Target: IrrE N-terminal-like domain-containing protein from Actinomycetes (possibly a single domain of the full protein).

Target sequence: MWDPQRTADEYGVPVHVVRLPDGLAGCTDGAQVWVDDRLTHTERRCTLAHELVHVWAGHTGHQSPKVEAWVRRTTTRLLLRGHDVERVLRTEPTLWDAAERLGVTVPVLTDHLHTTQGAHLSRVK

Starting minibinder sequence: NAFDELIRKLLRIVRRRGSPEAYEYLIKRYRESGGDSEEIIDIMADLMERFNVSFEELRPVMIFLYRAELRALEED

The predicted pose of the binder on its target:
Amino acid sequence: MWDPQRTADEYGVPVHVVRLPDGLAGCTDGAQVWVDDRLTHTERRCTLAHELVHVWAGHTGHQSPKVEAWVRRTTTRLLLRGHDVERVLRTEPTLWDAAERLGVTVPVLTDHLHTTQGAHLSRVK
Amino acid sequence: NAFDELIRKLLRIVRRRGSPEAYEYLIKRYRESGGDSEEIIDIMADLMERFNVSFEELRPVMIFLYRAELRALEED
């Protein structure tokens, strides 16, 4: 199971827990990460994972919607790899319970379901 | 072909490390793959978790993958 905090620690990416502007869960300059101090443990895990994907891809502040969508998809894939998500959904009574068991937020789980439900990618862009 | 290029980059990393187990794994994944570049994410994660390849060693491959994905979105 991928642990974003362990990855940050092992590869020298400092993580700062600080108050960020409203609406901003995390950010990065490509070398270090800031996460909002109001996040739950699970929100922090998902936010840190998202910012680490930016760091890994060499992003230093670029925030286009296409890039953010790619980062979200990649983050979701990394966070959920090795899980039988369909089985967890069958055995847990709610989407919230399933997300909690998987160690992700409901939005991350929802993004996974959207991208794996056979949605045809538009090749026009 | 971006998938083939990504596999070649990964093979160079694995060869430099001298890990025949990682090399065999990568060849197997290449043979079994349908060529989807998202599989490169899974392969890199496996290399880190199972074969102890570092985040920093793989970073150039991740940057190449990102740029290839962005170009494909712009063309389509």

All structures and outcomes described here were predicted by computation, and none was measured.

## Mutant 1: D76Q

D76Q removed the side-chain charge of the binder's C-terminal residue, which lay in a loop and had no persistent contact with the target. Once the change was made, the binder was predicted to grip the target about as tightly as the parent sequence did. Q76 formed no lasting contact either, so the charge of this tail probably mattered little. The change was not carried forward.

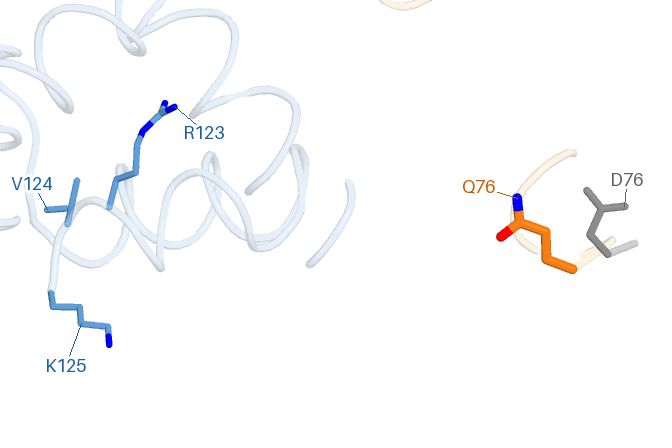
D76Q is shown near target R123, V124 and K125, with the old side chain in gray, the new one in orange and target residues in blue. The close-ups each come from a single predicted structure, whose polar contacts are dashed; a bond that most other predictions lack is treated as absent in the text.

## Mutant 2: L58Y

L58Y placed a tyrosine in binder helix 4, where the leucine had rested against target W56. As a variant of the parent sequence, L58Y was predicted to be a much weaker binder. The complex could not be modelled with confidence, so no new contacts could be assigned. Binder M44, M48, F55, R59 and M62 also surrounded that tryptophan in the parent, and a larger, rigid ring with a polar hydroxyl probably fitted poorly among them. L58 was retained.

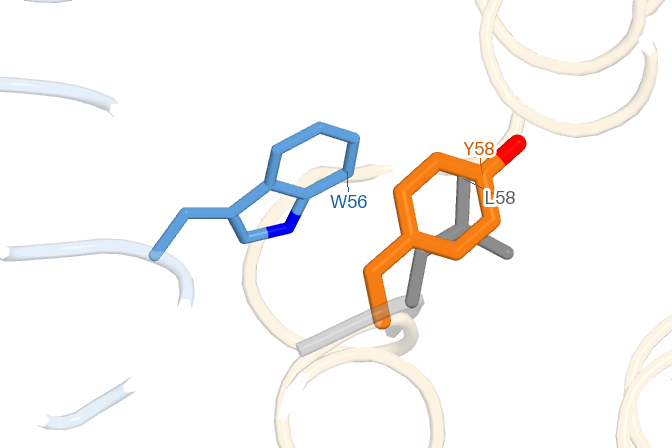
L58Y is shown beside target W56, with the mutant superposed on the parent's pose.

## Mutant 3: I41V+M62S

This mutant shortened two side chains. I41, in binder helix 3, had lain against target T74, R77 and L78, while M62, in helix 4, had touched target W56 and W70. Swapping in I41V+M62S left the binder weaker in the prediction, and no reliable binding arrangement emerged. Valine has one carbon fewer than isoleucine, and serine is much shorter and more polar than methionine, so either could have left a gap at the interface. Their effects could not be separated, and neither was kept.

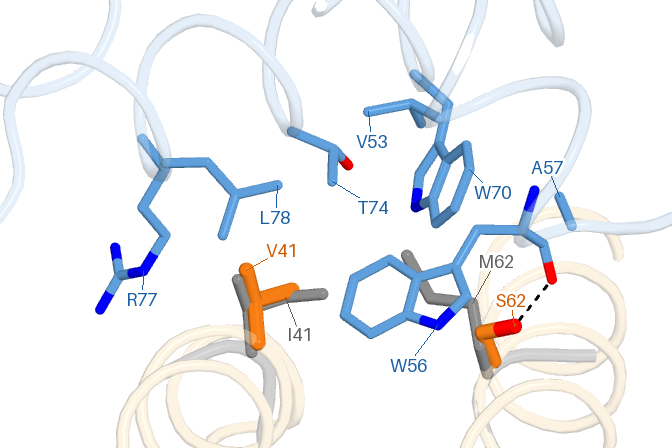
I41V+M62S is shown with target V53, W56, A57, W70, T74, R77 and L78.

## Mutant 4: L58E

L58E substituted an acidic residue for the helix 4 leucine that contacted target W56. It rendered the binder far less potent in predicted binding, and the position of the binder on the target became uncertain. Burying a carboxylate against a tryptophan would mean stripping away its water without supplying a countercharge. Together with L58Y, this suggested that the site needed a side chain both nonpolar and moderate in size. The parent sequence was unchanged.

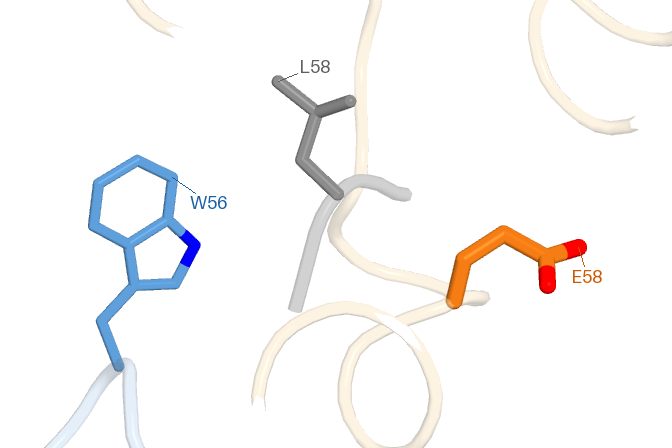
L58E is shown beside target W56, with the mutant overlaid on the parent's pose.

## Mutant 5: Y66R

Y66R exchanged an aromatic ring in binder helix 4 for a flexible, positively charged side chain. The tyrosine had nestled among target A57, H59, V67 and W70. With arginine in place, the binder was expected to hold the target more loosely than the parent sequence did. The model was too uncertain to show where R66 went. A charged group was probably a poor replacement for a ring in this largely nonpolar site, and the change was discarded.

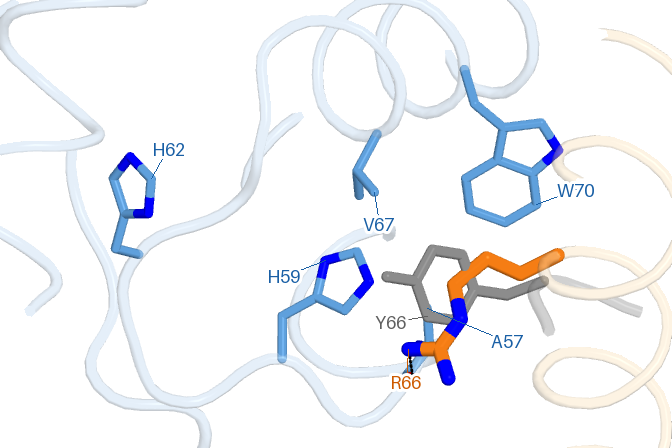
Y66R is shown with target A57, H59, H62, V67 and W70.

## Mutant 6: M62Q

M62Q altered the helix 4 methionine that spanned target W56 and W70. Relative to the parent sequence, this mutant was computed to be a far weaker binder, with no dependable docked structure. Glutamine is close to methionine in length but ends in a polar amide, which suggested that reach alone was insufficient and that the tryptophans favored a hydrophobic partner. That reading also fitted the earlier mutant containing M62S. M62 was retained.

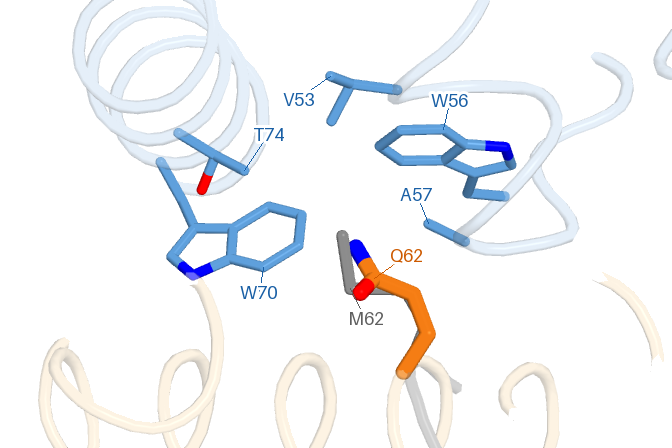
M62Q is shown with target V53, W56, A57, W70 and T74.

## Mutant 7: Y66F

Y66F removed the hydroxyl from the binder ring that sat against target A57, H59, V67 and W70. Introducing it left the binder with stronger predicted binding. F66 touched the same target residues, although a salt bridge between binder E69 and target R73 disappeared. The contacts alone therefore did not explain the gain. Phenylalanine may have preserved the fit of the ring while avoiding the cost of partly burying a hydroxyl, consistent with the result for the still more polar arginine. This mutant became the parent sequence.

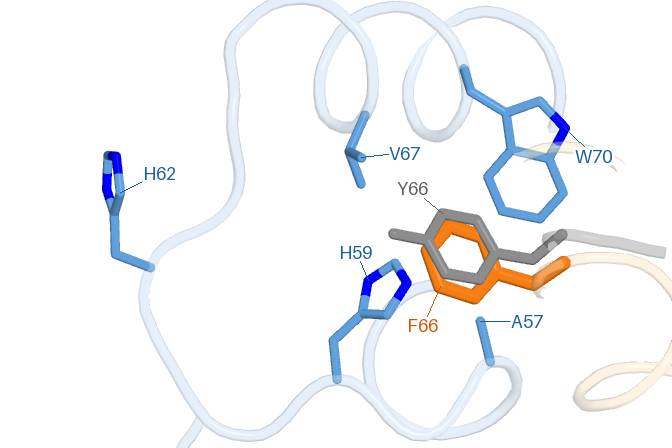
Y66F is shown with target A57, H59, H62, V67 and W70.

## Mutant 8: E38F+D42T

These changes removed two acids from binder helix 3. E38 had formed salt bridges with target R73 and R77, and D42 had both leaned against R77 and paired with its charge. E38F+D42T made the binder less potent in modelled binding.

F38 lay against target W70, R73, T74 and R77, and T42 touched target R77 and R81. Binder D36 gained a salt bridge to R77, while binder I41 lost contact with that arginine. The new contacts apparently did not compensate for the lost charge pairs and altered packing, but the decline could not be assigned to either change alone. Both were dropped.

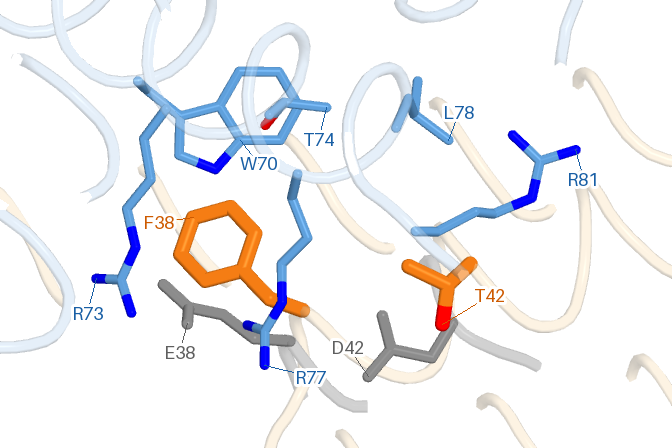
E38F+D42T is shown with target W70, R73, T74, R77, L78 and R81.

## Mutant 9: M62Y+L70F

This mutant introduced two aromatic rings into binder helix 4. In the parent, M62 contacted target W56, A57 and W70, whereas L70 only grazed target V67. Once both changes were made, the predicted grip on the target was much looser, and no trustworthy complex was obtained. Tyrosine may have been too bulky or polar for position 62, in keeping with the other mutants that replaced this methionine. L70F was never tested alone, however, and could also have contributed. Neither change was adopted.

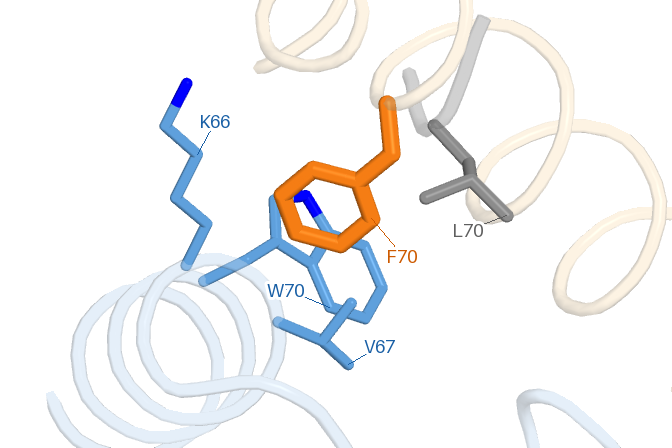
L70F is shown near target K66, V67 and W70, with the mutant superposed on the parent's pose.

## Mutant 10: L70M

L70M put a longer, unbranched side chain in place of the helix 4 leucine that had brushed target V67. As a variant of the parent sequence, it was predicted to be a stronger binder. Binder M70 now rested against target W70. Its flexibility probably let it reach an indole surface that the branched leucine had missed, and methionine's polarizable sulfur generally suits aromatic neighbors. L70M joined Y66F in the parent sequence.

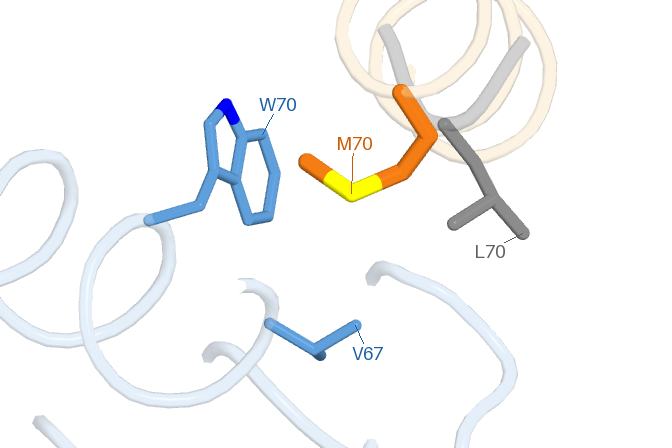
L70M is shown with target V67 and W70.

## Mutant 11: E38K

E38K reversed a charge in binder helix 3. The glutamate had formed salt bridges with target R73 and R77, and had also lain against R77 and made a backbone hydrogen bond to it. Swapping in lysine left an about equally good binder in the prediction.

K38 kept only the backbone hydrogen bond, and binder M70 gained a contact with target K66. The salt bridges at position 38 thus seemed dispensable, perhaps because they were exposed to water. By inference, the decline with E38F+D42T involved the phenylalanine or the change at position 42, rather than simply the missing glutamate. E38 stayed in the parent.

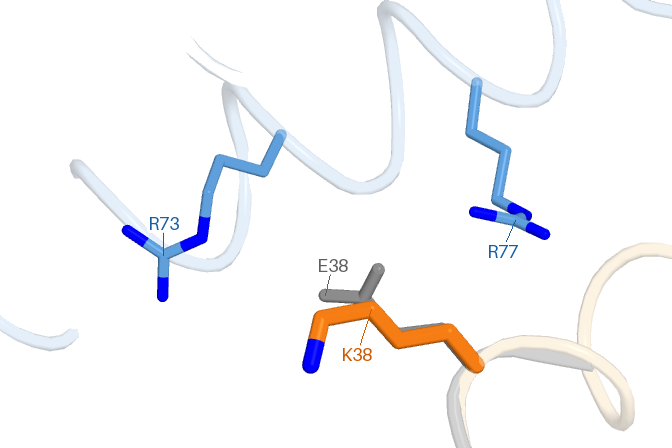
E38K is shown with target R73 and R77.

## Mutant 12: L65E

L65E introduced an acid into binder helix 4 at a leucine with no consistent target contact. The change rendered the binder far less potent in computed binding. E65 made only marginal contact with target W70. Binder R59 gained a hydrogen bond to target Y11, but binder M62 and I63 lost their contacts with target A57 and G58, respectively. The leucine may have supported the binder's own helix packing, or the new charge may have been unwelcome beside the hydrophobic interface. L65 was retained.

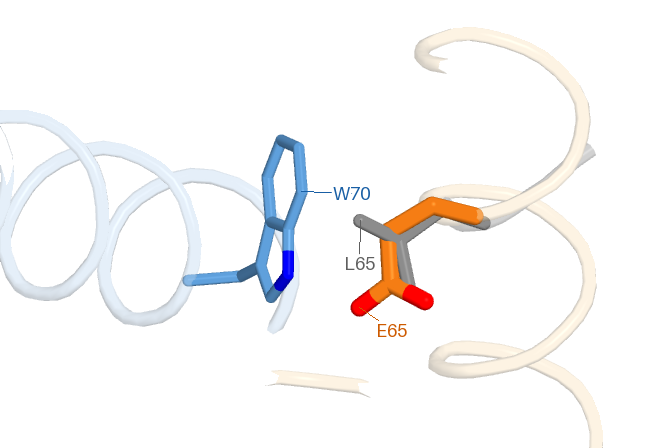
L65E is shown near target W70.

## Mutant 13: V14A

V14A trimmed a side chain in binder helix 1 that had no stable contact with the target. After this change, the binder was expected to grip about as tightly as the parent sequence. A14 likewise stayed clear of the target. Alanine is well suited to helices, and any internal packing lost here apparently had little effect on the interface. The change was not carried forward.

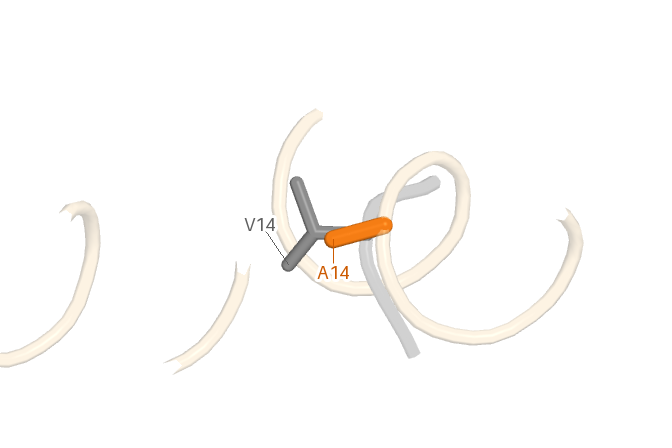
V14A is shown with no target residue close enough to be drawn.

## Mutant 14: I63Q

I63Q placed a polar side chain in binder helix 4, where isoleucine had covered target A57 and G58. Compared with the parent sequence, the mutant was predicted to be about equally effective as a binder. Q63 maintained contact with both residues. This position probably lay at the rim of the interface, where glutamine's methylene groups could touch the target while its amide remained in water. The parent kept I63.

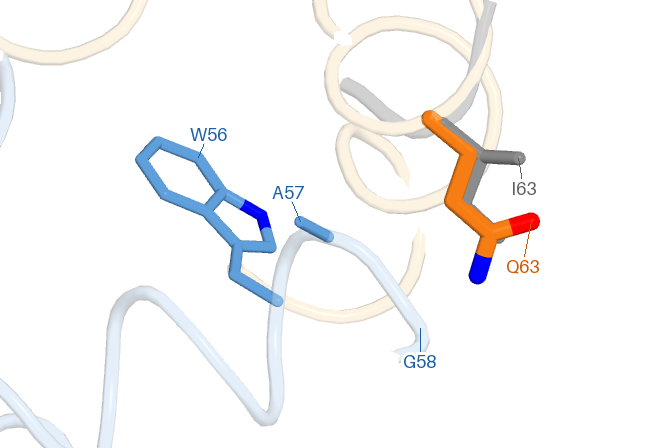
I63Q is shown with target W56, A57 and G58.

## Mutant 15: I63T

I63T shortened the same binder side chain over target A57 and G58 while preserving its β-branching. Substituting threonine left the binder weaker in the prediction. T63 only skimmed target W56, A57 and G58. Since the polar glutamine had been tolerated, insufficient reach was a likelier explanation than polarity itself. The change was discarded.

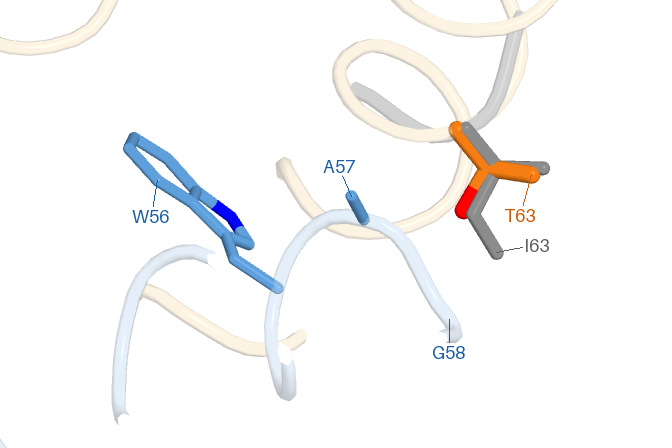
I63T is shown with target W56, A57 and G58.

## Mutant 16: A45G

A45G removed a methyl group in binder helix 3 that had pressed against target R81. It made the binder more potent in predicted binding. In place of that contact, G45 formed a backbone hydrogen bond with R81. Glycine usually destabilizes a helix, but here the vacated space may have let the arginine approach the main chain, close to its acidic partners, binder D46 and E49. A45G was added to the parent sequence.

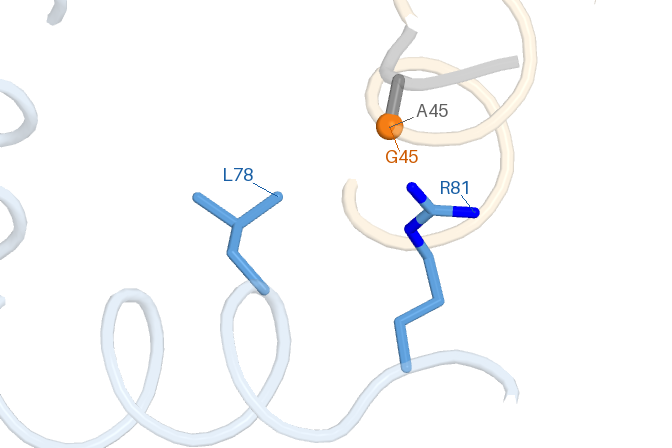
A45G is shown with target L78 and R81.

## Mutant 17: E56G+E69T

These changes removed two acids from binder helix 4. E56 had made only slight contact with target Y11, and E69 had lain against target W70. Once E56G+E69T was made, the binder was predicted to grip the target more tightly than the parent sequence did.

G56 remained at the fringe of target Y11, and T69 stayed against target W70. Binder F55 gained a contact with target L52, while the side chain of binder E38 no longer lay against target R77. Removing charge near aromatic residues, or a small shift that seated F55 better, might account for the gain, but neither change was tested alone. Both were kept.

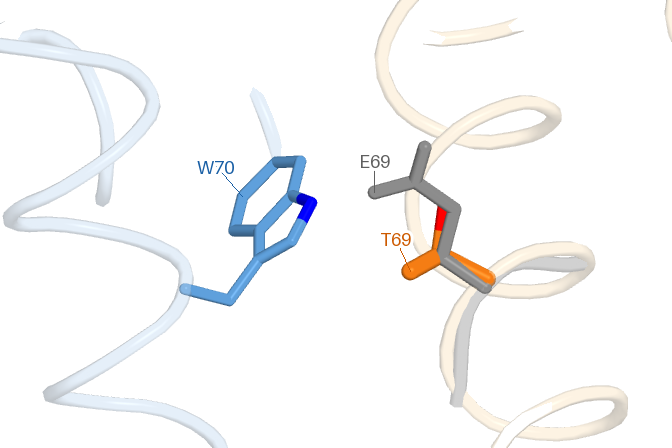
E69T is shown beside target W70.

## Final design

The best design overall was mutant 17, which carried A45G+E56G+Y66F+E69T+L70M relative to the starting sequence. It was predicted to bind far better than the starting design, and its interface was modelled with confidence.

Final sequence: NAFDELIRKLLRIVRRRGSPEAYEYLIKRYRESGGDSEEIIDIMGDLMERFNVSFGELRPVMIFLFRATMRALEED

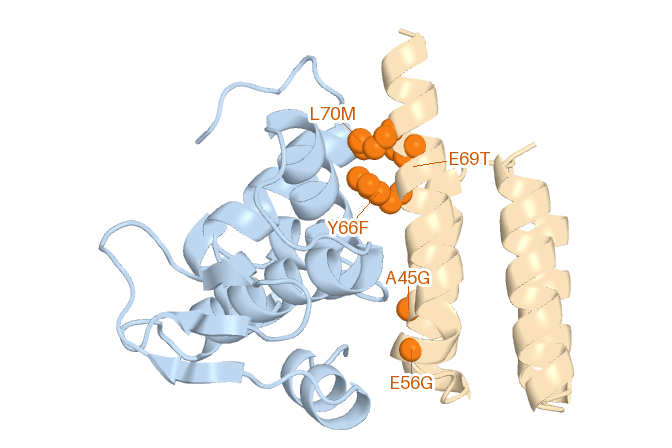
The whole final complex is shown with the target in pale blue, the binder in pale orange and the side chains that differ from the start as orange spheres.

## Preferences of the target

The predictions favored hydrophobic coverage of target W56 and W70, chiefly by binder helix 4. Leucine suited binder position 58, methionine positions 62 and 70, and phenylalanine position 66. Binder M44, M48, F55 and R59 completed the surroundings of target W56, but were not varied. Position 63 appeared to need enough length to reach target A57 and G58, which isoleucine and glutamine both provided. Glycine at 56 and threonine at 69 were favored as a pair.

Along binder helix 3, I41 lay against target T74, R77 and L78, and the acids E38, D42, D46 and E49 paired with the patch formed by target R73, R77 and R81. The acid at position 38 was replaceable by lysine, and the others were not tested individually. At position 45, the predictions favored glycine, whose backbone bonded to target R81.

The predictions disfavored tyrosine or glutamate at binder position 58, glutamine at 62, threonine at 63 and arginine at 66, as well as the combinations I41V+M62S, E38F+D42T and M62Y+L70F. They also argued against an acid at position 65, even though the original leucine had no lasting contact with the target. Overall, they favored close-fitting nonpolar side chains around the target's tryptophans, with charged and polar groups kept toward the rim.